# Reading a nanobody interface on a bacterial BrnT family toxin

The surface this nanobody covers on the BrnT family toxin is a stretch of β-sheet with exposed aliphatic and aromatic side chains, bordered by acidic loops, parts of helices and the C-terminal tail. Nothing here comes from an experiment: the structures and all effects on binding are computed.

Target sequence: MKFEWDTKKEKSNIKKHEVSFEQAAYVFSDAYSLTLFDEEHSEDEDRWILLGKSLNEILLVVVHTFRDKDGIEIVRIISARNATKKEQKIYNERCPL

Starting nanobody: QVQLVETGGGLVQPGGSLRLSCTASGFTSRHYQMNWVRQAPGKGLEWLSGIIEASGRIYYVDSVKGRFTISRDNAKNTLYLQMNSLQPDDTAVYFCARTEGTSFDDIVPRVYWGQGTQVTVSS

This is the structural model for those sequences.
Amino acid sequence: MKFEWDTKKEKSNIKKHEVSFEQAAYVFSDAYSLTLFDEEHSEDEDRWILLGKSLNEILLVVVHTFRDKDGIEIVRIISARNATKKEQKIYNERCPL
Amino acid sequence: QVQLVETGGGLVQPGGSLRLSCTASGFTSRHYQMNWVRQAPGKGLEWLSGIIEASGRIYYVDSVKGRFTISRDNAKNTLYLQMNSLQPDDTAVYFCARTEGTSFDDIVPRVYWGQGTQVTVSS
């Protein structure tokens, strides 16, 4: 798995949400994460929502796309923010579902 | 209309193996995650493994990593869990679960459950 992102979008995301895309990339290593299709924002491409924990146990919501290149998943991170308390409850209820 | 049916449970001795199957029918969405979840006697639900259909990403909890293998046969609409090196504390009802997409502004996963299959590990 490899990651990519637009550096201008990351700077805007840090200013708005105080979350870097490097922090967001760690969420893809959380076995308990939820991956859900983004039904509202998949007009031009399929966008996905990842709800899961980053390296410091911080729960994030990560909007991304992915593609396959030569058998390697390439993940493009679009935005990332802290999870709300409602989203924390959803994450906690998934473990144990 | 929609249905998930688990099979393959049974009685096995410690160190043994079982392969569970989950056959899906009636679903139309291609945007989902399939999951294996278990419930030991008197315990809560424990999520074990998942596969995201679109990407093929696979996740395992640490307690089953290396012993259990999730896989799919798309031609049969069937999800598998190969369970090796089974021990008495693996005794549980095993459920197949399907998680579908949601609205970004109100993240509420839509989850469908099978009826479960009993796995008993005992001498």
């Amino acid at each position: 798995m490899k990651f990519e992102w637009d550096t201008k979008k990351e700077k805007s995301n840090i200013k708005k949400h105080e979350v870097s895309f490097e922090q967001a990339a760690y969420v893809f290593s959380d076995a308990y994460s939820l991956t859900l299709f983004d039904e509202e924002h998949s007009e031009d491409e399929d966008r996905w929502i990842l709800l899961g924990k980053s390296l410091n146990e911080i729960l994030l919501v990560v909007v991304h796309t992915f593609r396959d290149k030569d058998g390697i998943e390439i993940v493009r991170i679009i935005s990332a923010r802290n999870a709300t308390k409602k989203e924390q409850k959803i994450y906690n209820e998934r473990c144990p579902l | 209309q929609v249905q998930l049916v688990e099979t393959g449970g049974g009685l096995v001795q410690p160190g043994g193996s079982l392969r569970l199957s989950c056959t899906a029918s009636g679903f139309t969405s291609r945007h989902y995650q399939m999951n294996w979840v278990r419930q030991a006697p008197g315990k809560g639900l424990e999520w074990l493994s998942g596969i995201i259909e679109a990407s093929g990403r696979i996740y395992y909890v640490d307690s089953v990593k290396g012993r259990f293998t999730i896989s799919r046969d798309n031609a049969k609409n069937t999800l598998y869990l190969q369970m090796n090196s089974l021990q008495p504390d693996d005794t549980a009802v095993y459920f197949c679960a399907r998680t579908e997409g949601t609205s970004f502004d109100d993240i509420v996963p839509r989850v469908y459950w099978g009826q479960g299959t009993q796995v008993t590990v005992s001498s």

Residues are numbered sequentially along each chain, without an antibody numbering scheme. At the start, the binder's CDR1 lies against target Phe37 and Trp48, CDR2 reaches target Phe28, Phe66 and Glu73, and CDR3 spans the area from target Leu36 to the helix carrying Lys86. The framework meets the target's tail. Each mutant is built on and compared with the current lead, initially the starting nanobody.

## 1. H31I, S55I and V108W

Binder His31 in CDR1 rests against target Phe37 and Trp48, Ser55 in CDR2 touches target Phe66, and Val108 in CDR3 grazes target Lys86 and Ile90. With all three replaced, the nanobody is predicted to bind worse, and the lead stays. The mutant cannot be placed reliably, so its contacts offer no explanation.

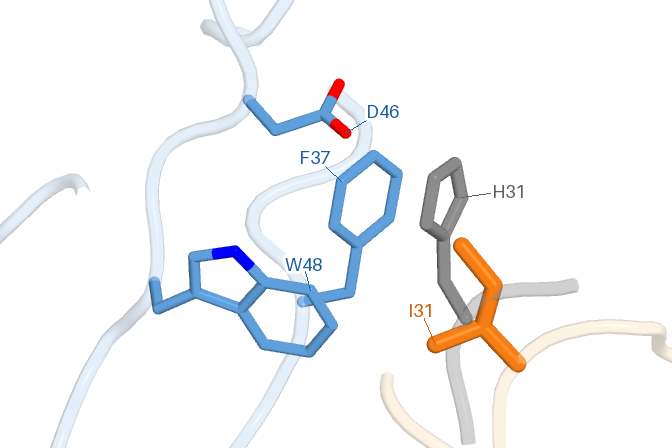
H31I is shown with the old side chain in gray, the new one in orange, and target Phe37, Asp46 and Trp48 in blue. Throughout, dashed lines are the polar contacts of just the one model drawn; the text follows the consensus of the predictions, so the two can differ.

## 2. Y59H

In CDR2, Tyr59 hydrogen-bonds to the backbone of target Phe28 and lies against target Asp30 and Ala31. Histidine here is predicted to impair binding and is not kept. Its position is uncertain, but the shorter side chain plausibly cannot reach the backbone as tyrosine does.

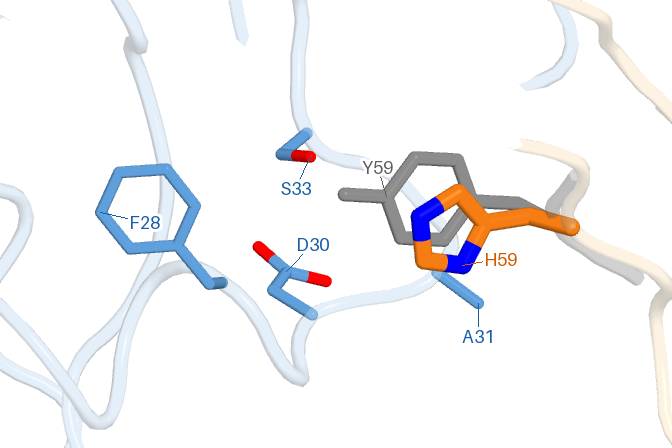
Y59H is shown beside target Phe28, Asp30, Ala31 and Ser33.

## 3. P109H

Pro109 in CDR3 sits against target Leu36 and Ile90. The calculation disfavors the replacement, so proline remains. No dependable geometry emerges; a larger, polar ring may suit this hydrophobic patch poorly, and losing proline may also loosen the loop.

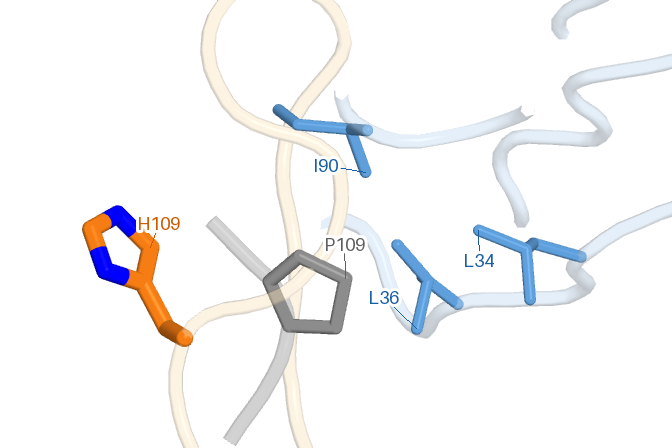
P109H is laid onto the earlier design's pose, with target Leu34, Leu36 and Ile90.

## 4. T102A

The backbone of CDR3 Thr102 hydrogen-bonds to the backbone of target Phe37. Alanine is predicted to be harmless but brings no gain, and the lead keeps threonine. Ala102 only brushes target Leu36 and Phe37, while binder Phe104 loses target Val63 and binder Pro109 loses target Ile90. The contacts do not explain why these losses cost so little.

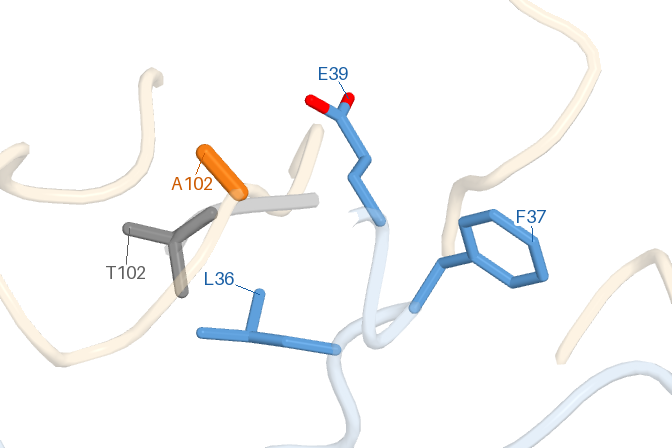
T102A appears with target Leu36, Phe37 and Glu39.

## 5. A54V, Y59E and E100Y

Ala54 in CDR2 nestles against target Trp48 and Phe66, binder Tyr59 bonds to the target Phe28 backbone, and Glu100 in CDR3 skims target Leu36. The combination is predicted to be harmful and is dropped. Without a trustworthy pose, the cause stays open. Removing Tyr59 is a reasonable suspect given mutant 2, though either other replacement could contribute.

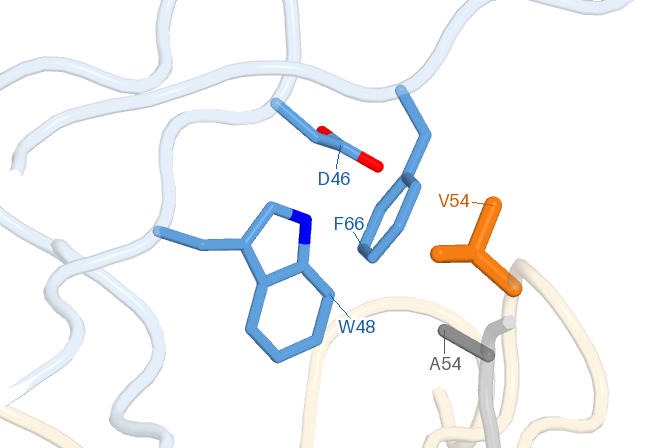
A54V is shown near target Asp46, Trp48 and Phe66.

## 6. G56H

Gly56 in CDR2 has no lasting contact with the target. With histidine there, the modelled interface improves, and this mutant becomes the current lead.

His56 hydrogen-bonds to target Asp68, lies against target Gly71 and Glu73, and makes a backbone hydrogen bond to that glutamate. Binder Ser55 also gains a bond to target Glu73, and binder Arg57 settles against target His64, although binder Ala54 loses target Trp48. The likely benefit is that a polar ring fills an unused space beside acidic residues and helps its neighbors engage them.

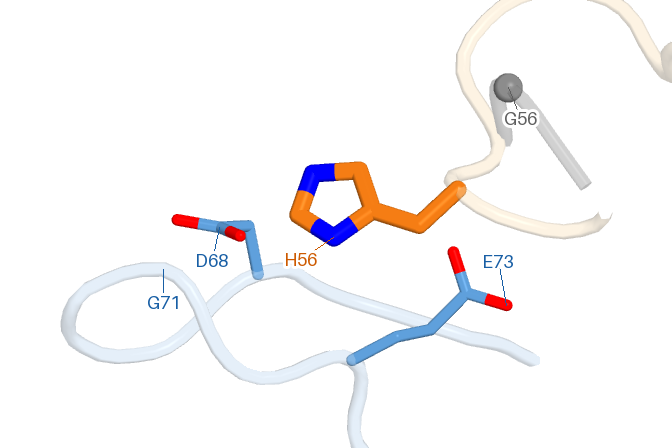
G56H is drawn with target Asp68, Gly71 and Glu73.

## 7. H31R, E53S and R110L

In the current lead, binder His31 touches target Phe37 and Trp48 and hydrogen-bonds to target Asp46. Glu53 in CDR2 grazes target Trp48 and Phe66, and Arg110 in CDR3 forms a salt bridge with target Glu39. This mutant is predicted to bind far worse and is set aside.

Arg31 keeps only target Phe37, Ser53 meets target Trp48, and Leu110 trades the salt bridge for contact with target Cys95. Binder Arg30 gains a salt bridge with target Asp46, but binder His56 loses target Asp68 and Gly71, and binder Ser103 loses its bond to target Glu40. The lost polar contacts may outweigh the gains, though no single replacement can be blamed.

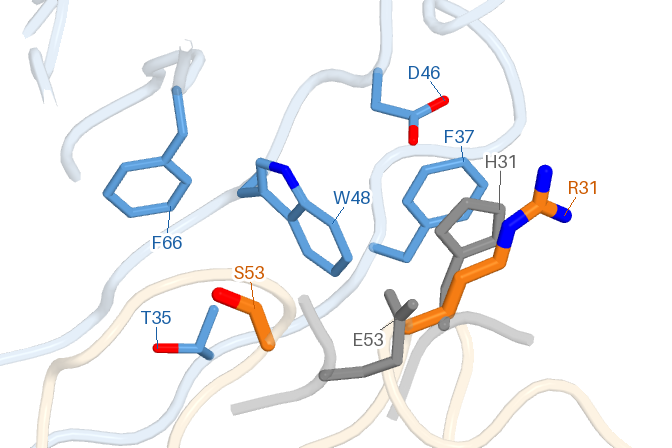
H31R and E53S are shown with target Thr35, Phe37, Asp46, Trp48 and Phe66.

## 8. E100Y

Binder Glu100, which makes only glancing contact with target Leu36, is now replaced alone. The modelled interface deteriorates sharply, and glutamate stays. No reliable arrangement is found. Perhaps the bulky ring crowds the target strand or reshapes CDR3; either way, light contact does not guarantee spare room.

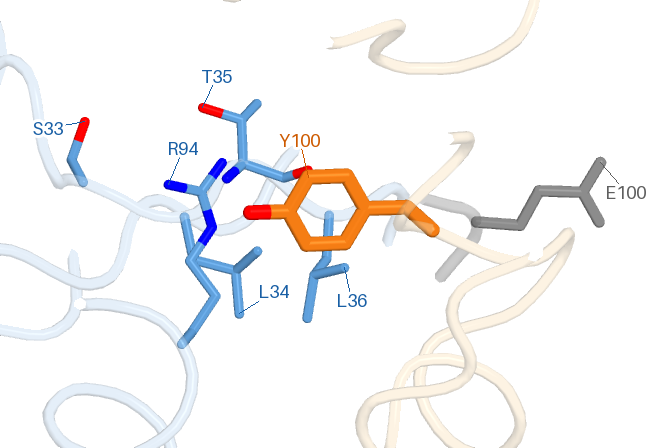
E100Y is laid onto the earlier design's pose, beside target Ser33, Leu34, Thr35, Leu36 and Arg94.

## 9. H31I

Binder His31 combines contact with target Phe37 and Trp48 with a hydrogen bond to target Asp46. Isoleucine is disfavored by the calculation and is not adopted. Ile31 still touches both aromatic rings but cannot bond to the aspartate. Binder Ser103 and Arg110 also lose their polar links to target Glu40 and Glu39. Hydrophobic contact alone seems insufficient at this acidic edge.

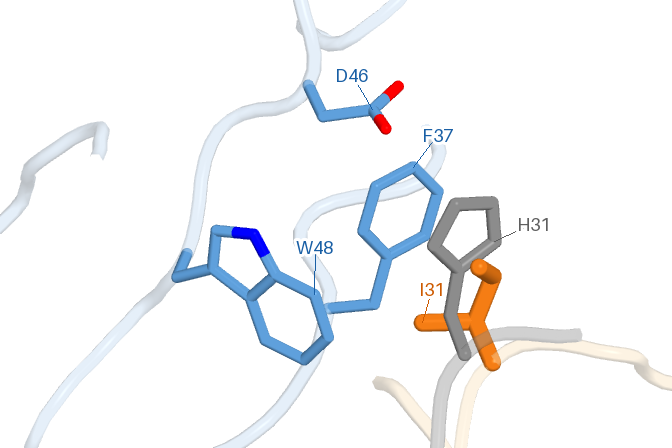
H31I appears beside target Phe37, Asp46 and Trp48.

## 10. S55G, F104S and I107L

Binder Ser55 touches target Phe66 and bonds to target Glu73. In CDR3, Phe104 rests on target Ile49 and Val61, and Ile107 on target Glu87. Together the replacements are predicted to impair binding, leaving the lead unchanged.

Ser104 keeps target Ile49 and gains hydrogen bonds with target Asp38 and Arg81, while Leu107 spreads over target Leu36, Ile49, Leu51 and Glu87. Gly55, however, holds no steady contact, binder His56 loses target Asp68 and Gly71, and binder His31 loses its bond to target Asp46. The losses in CDR1 and CDR2 may exceed what CDR3 adds.

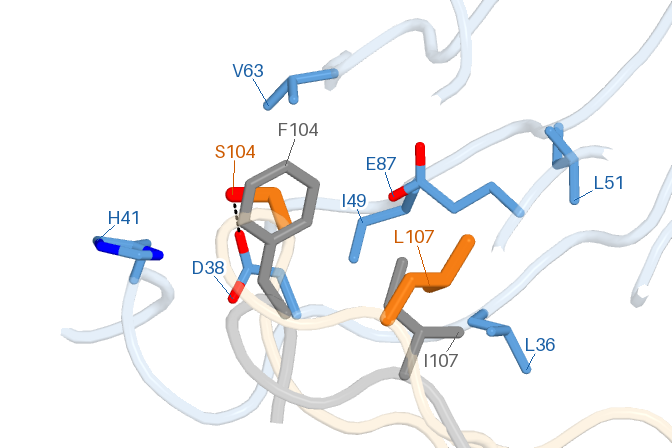
I107L and F104S are shown among target Leu36, Asp38, His41, Ile49, Leu51, Val63 and Glu87.

## 11. H56N, G101R and F104E

Binder His56 engages target Asp68, Gly71 and Glu73. In CDR3, Gly101 brushes target Leu36, Phe37 and Glu39, and Phe104 covers target Ile49 and Val61. The mutant is predicted to bind worse and is not carried forward.

Asn56 preserves the hydrogen bonds without the ring's packing. Arg101 touches target Leu36 and forms a salt bridge with target Asp38, while Glu104 finds no stable partner. A carboxylate probably fits badly in a hydrophobic site edged by acids, but its effect is not isolated here.

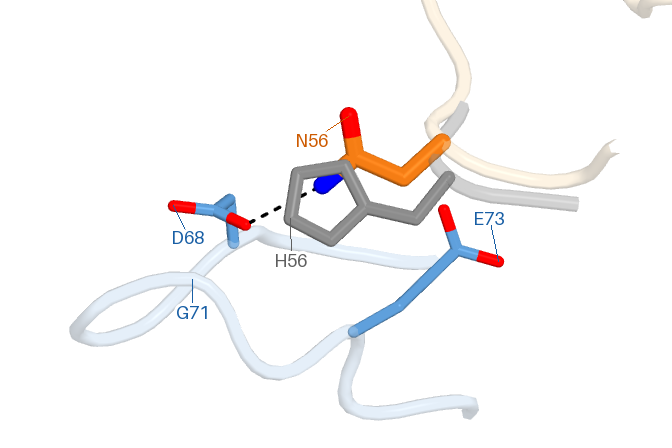
H56N is shown with target Asp68, Gly71 and Glu73.

## 12. D106S

Asp106 in CDR3 forms a salt bridge with target Lys86. Predicted binding is essentially unchanged by serine, and the lead retains aspartate. Ser106 has no persistent target contact, which suggests that the bridge contributes little, as is common when water competes for an ion pair.

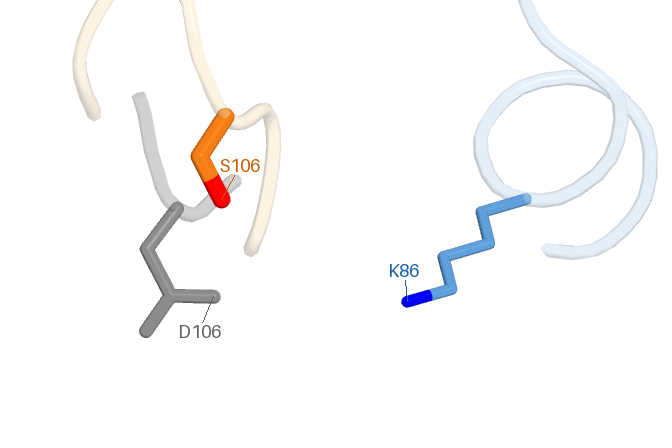
D106S is drawn next to target Lys86.

## 13. H56N

This time only binder His56 is replaced, at its site against target Asp68, Gly71 and Glu73. Asparagine is predicted to be harmful, so histidine stays. Asn56 keeps the bond to target Asp68 and the backbone bond to target Glu73, but no longer lies snugly against Gly71 and Glu73. This suggests that the ring's shape matters beyond its hydrogen bonding.

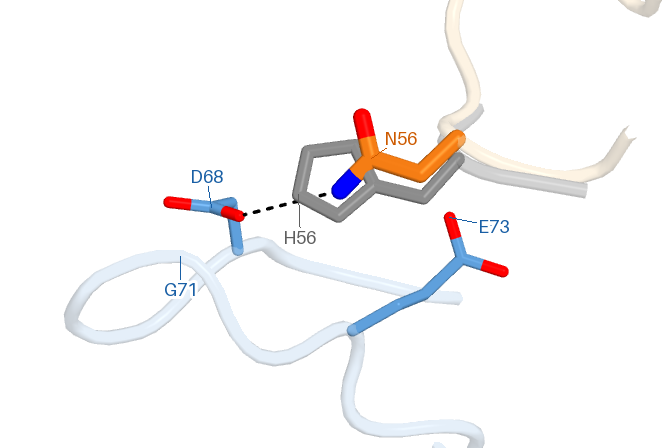
H56N appears against target Asp68, Gly71 and Glu73.

## 14. Q33T

Gln33 in CDR1 makes only slight contact with target Thr35. The threonine mutant is predicted to bind better and takes over as the current lead. Thr33 sits closely against target Thr35, and binder Phe104 gains target His41, while framework Trp47 loses target Tyr32. A short, branched side chain probably fits against this strand more neatly than flexible glutamine.

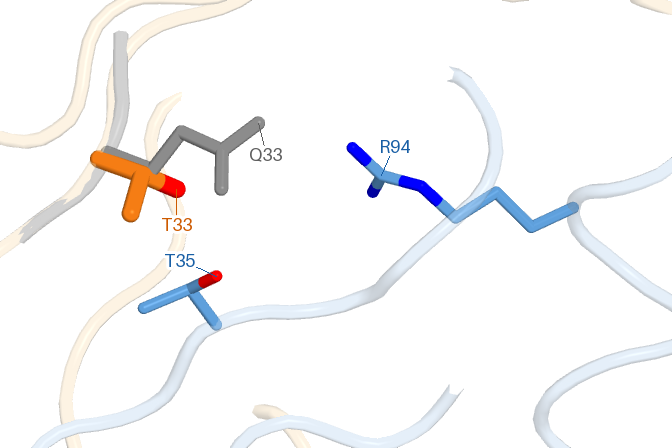
Q33T is shown with target Thr35 and Arg94.

## 15. H31R, F104S and V111A

Binder His31 contacts target Phe37, Asp46 and Trp48; binder Phe104 now lies on target His41, Ile49 and Val63; and Val111 in CDR3 has no steady partner. The calculation favors this combination, and all three replacements enter the current lead.

Arg31 keeps target Phe37 and forms a salt bridge with target Asp46. Ser104 touches target Ile49, hydrogen-bonds to target Asp38 and His41, and makes a backbone bond to target Arg81. Ala111 meets target Leu97, as does binder Asn35, and binder Thr33 exchanges packing for a bond to the backbone of target Thr35.

Better polar pairing and a closer fit to the tail are plausible reasons. Credit belongs to the set, since none of the three is tested alone, and H31R and F104S also occur in disfavored mutants 7 and 10.

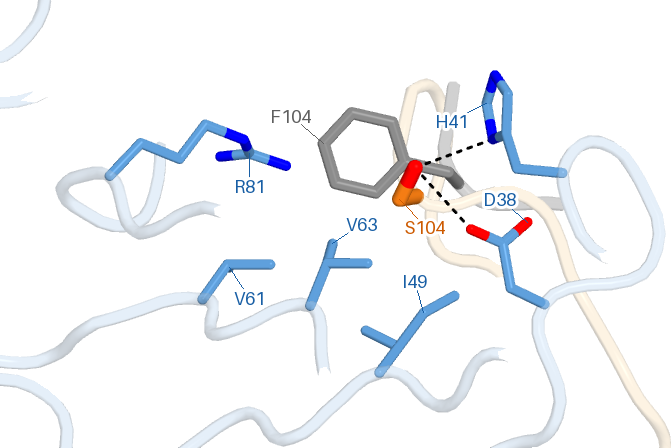
F104S is shown among target Asp38, His41, Ile49, Val61, Val63 and Arg81.

## 16. S55G

Binder Ser55 still touches target Phe66 and hydrogen-bonds to target Glu73. With glycine, the modelled interface deteriorates, so serine is retained. Gly55 maintains neither contact, and framework Asp62 loses its packing against target Tyr32. The missing hydroxyl and a more flexible loop are likely causes, and may partly account for mutant 10 too.

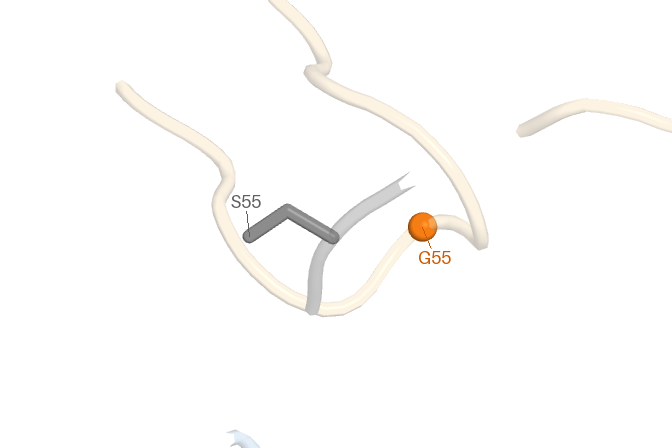
S55G is shown with the old binder laid onto the new pose and no target residue near enough to draw.

## 17. Y32F, Y59P and A97F

The binder's own Tyr32, in CDR1, grazes target Trp48. Binder Tyr59 holds target Phe28, Asp30 and Ala31, and Ala97 in CDR3 brushes target Leu97. These replacements are predicted to impair binding severely, and the lead stands.

Phe32 still only grazes target Trp48, Phe97 skims target Arg94, and Pro59 has no lasting contact. Binder Thr33 loses its bond to target Thr35, while binder Asn35 and Val37 lose their contacts with the tail. Losing Tyr59 probably contributes, as in mutant 2, though the added bulk at position 97 could also matter.

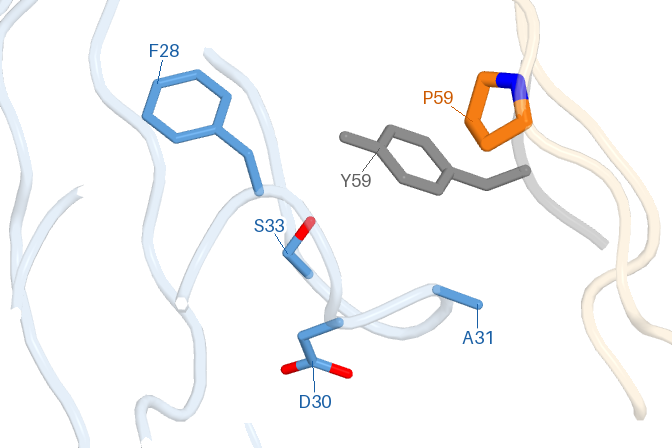
Y59P is drawn beside target Phe28, Asp30, Ala31 and Ser33.

## What this target wants from a binder

The best design is mutant 15, which carries H31R, Q33T, G56H, F104S and V111A and is predicted to bind far better than the start.

Final sequence: QVQLVETGGGLVQPGGSLRLSCTASGFTSRRYTMNWVRQAPGKGLEWLSGIIEASHRIYYVDSVKGRFTISRDNAKNTLYLQMNSLQPDDTAVYFCARTEGTSSDDIVPRAYWGQGTQVTVSS

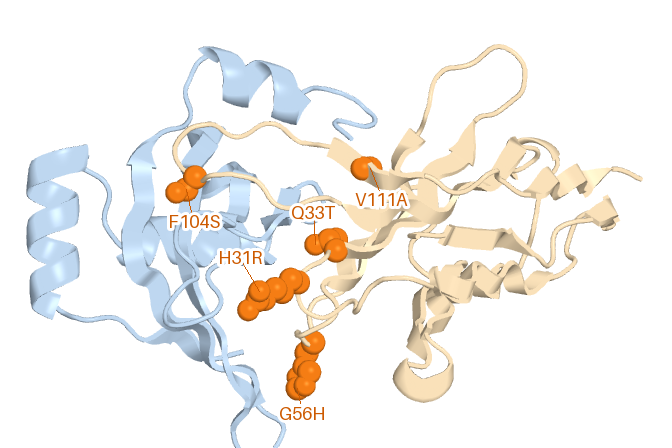
The whole final complex is shown with the target in pale blue, the binder in pale orange, and side chains that differ from the start as orange spheres.

The clearest predicted preferences lie in CDR2. They favor a small hydroxyl at binder position 55 for target Glu73, a hydrogen-bonding ring at 56 for target Asp68 and Gly71, and tyrosine at 59 to reach the target Phe28 backbone. Binder Arg57 also pairs with target Glu73, although it is never varied.

In CDR1, the predictions favor compact threonine at 33 and a side chain at 31 that can both touch target Phe37 and bond to target Asp46. In CDR3, they favor keeping Pro109 against the hydrophobic patch around target Ile90, with Ser104 and Ala111 supported as a set with Arg31. Binder positions 102 and 106 tolerate alanine and serine, respectively.

The calculations argue against tyrosine at 100, histidine at 109, isoleucine at 31, and trimming Ser55 or His56; every mutant lacking Tyr59 is also disfavored. Overall, they favor closely fitting side chains that satisfy the target's acidic rim and exposed backbone while keeping its hydrophobic sheet covered.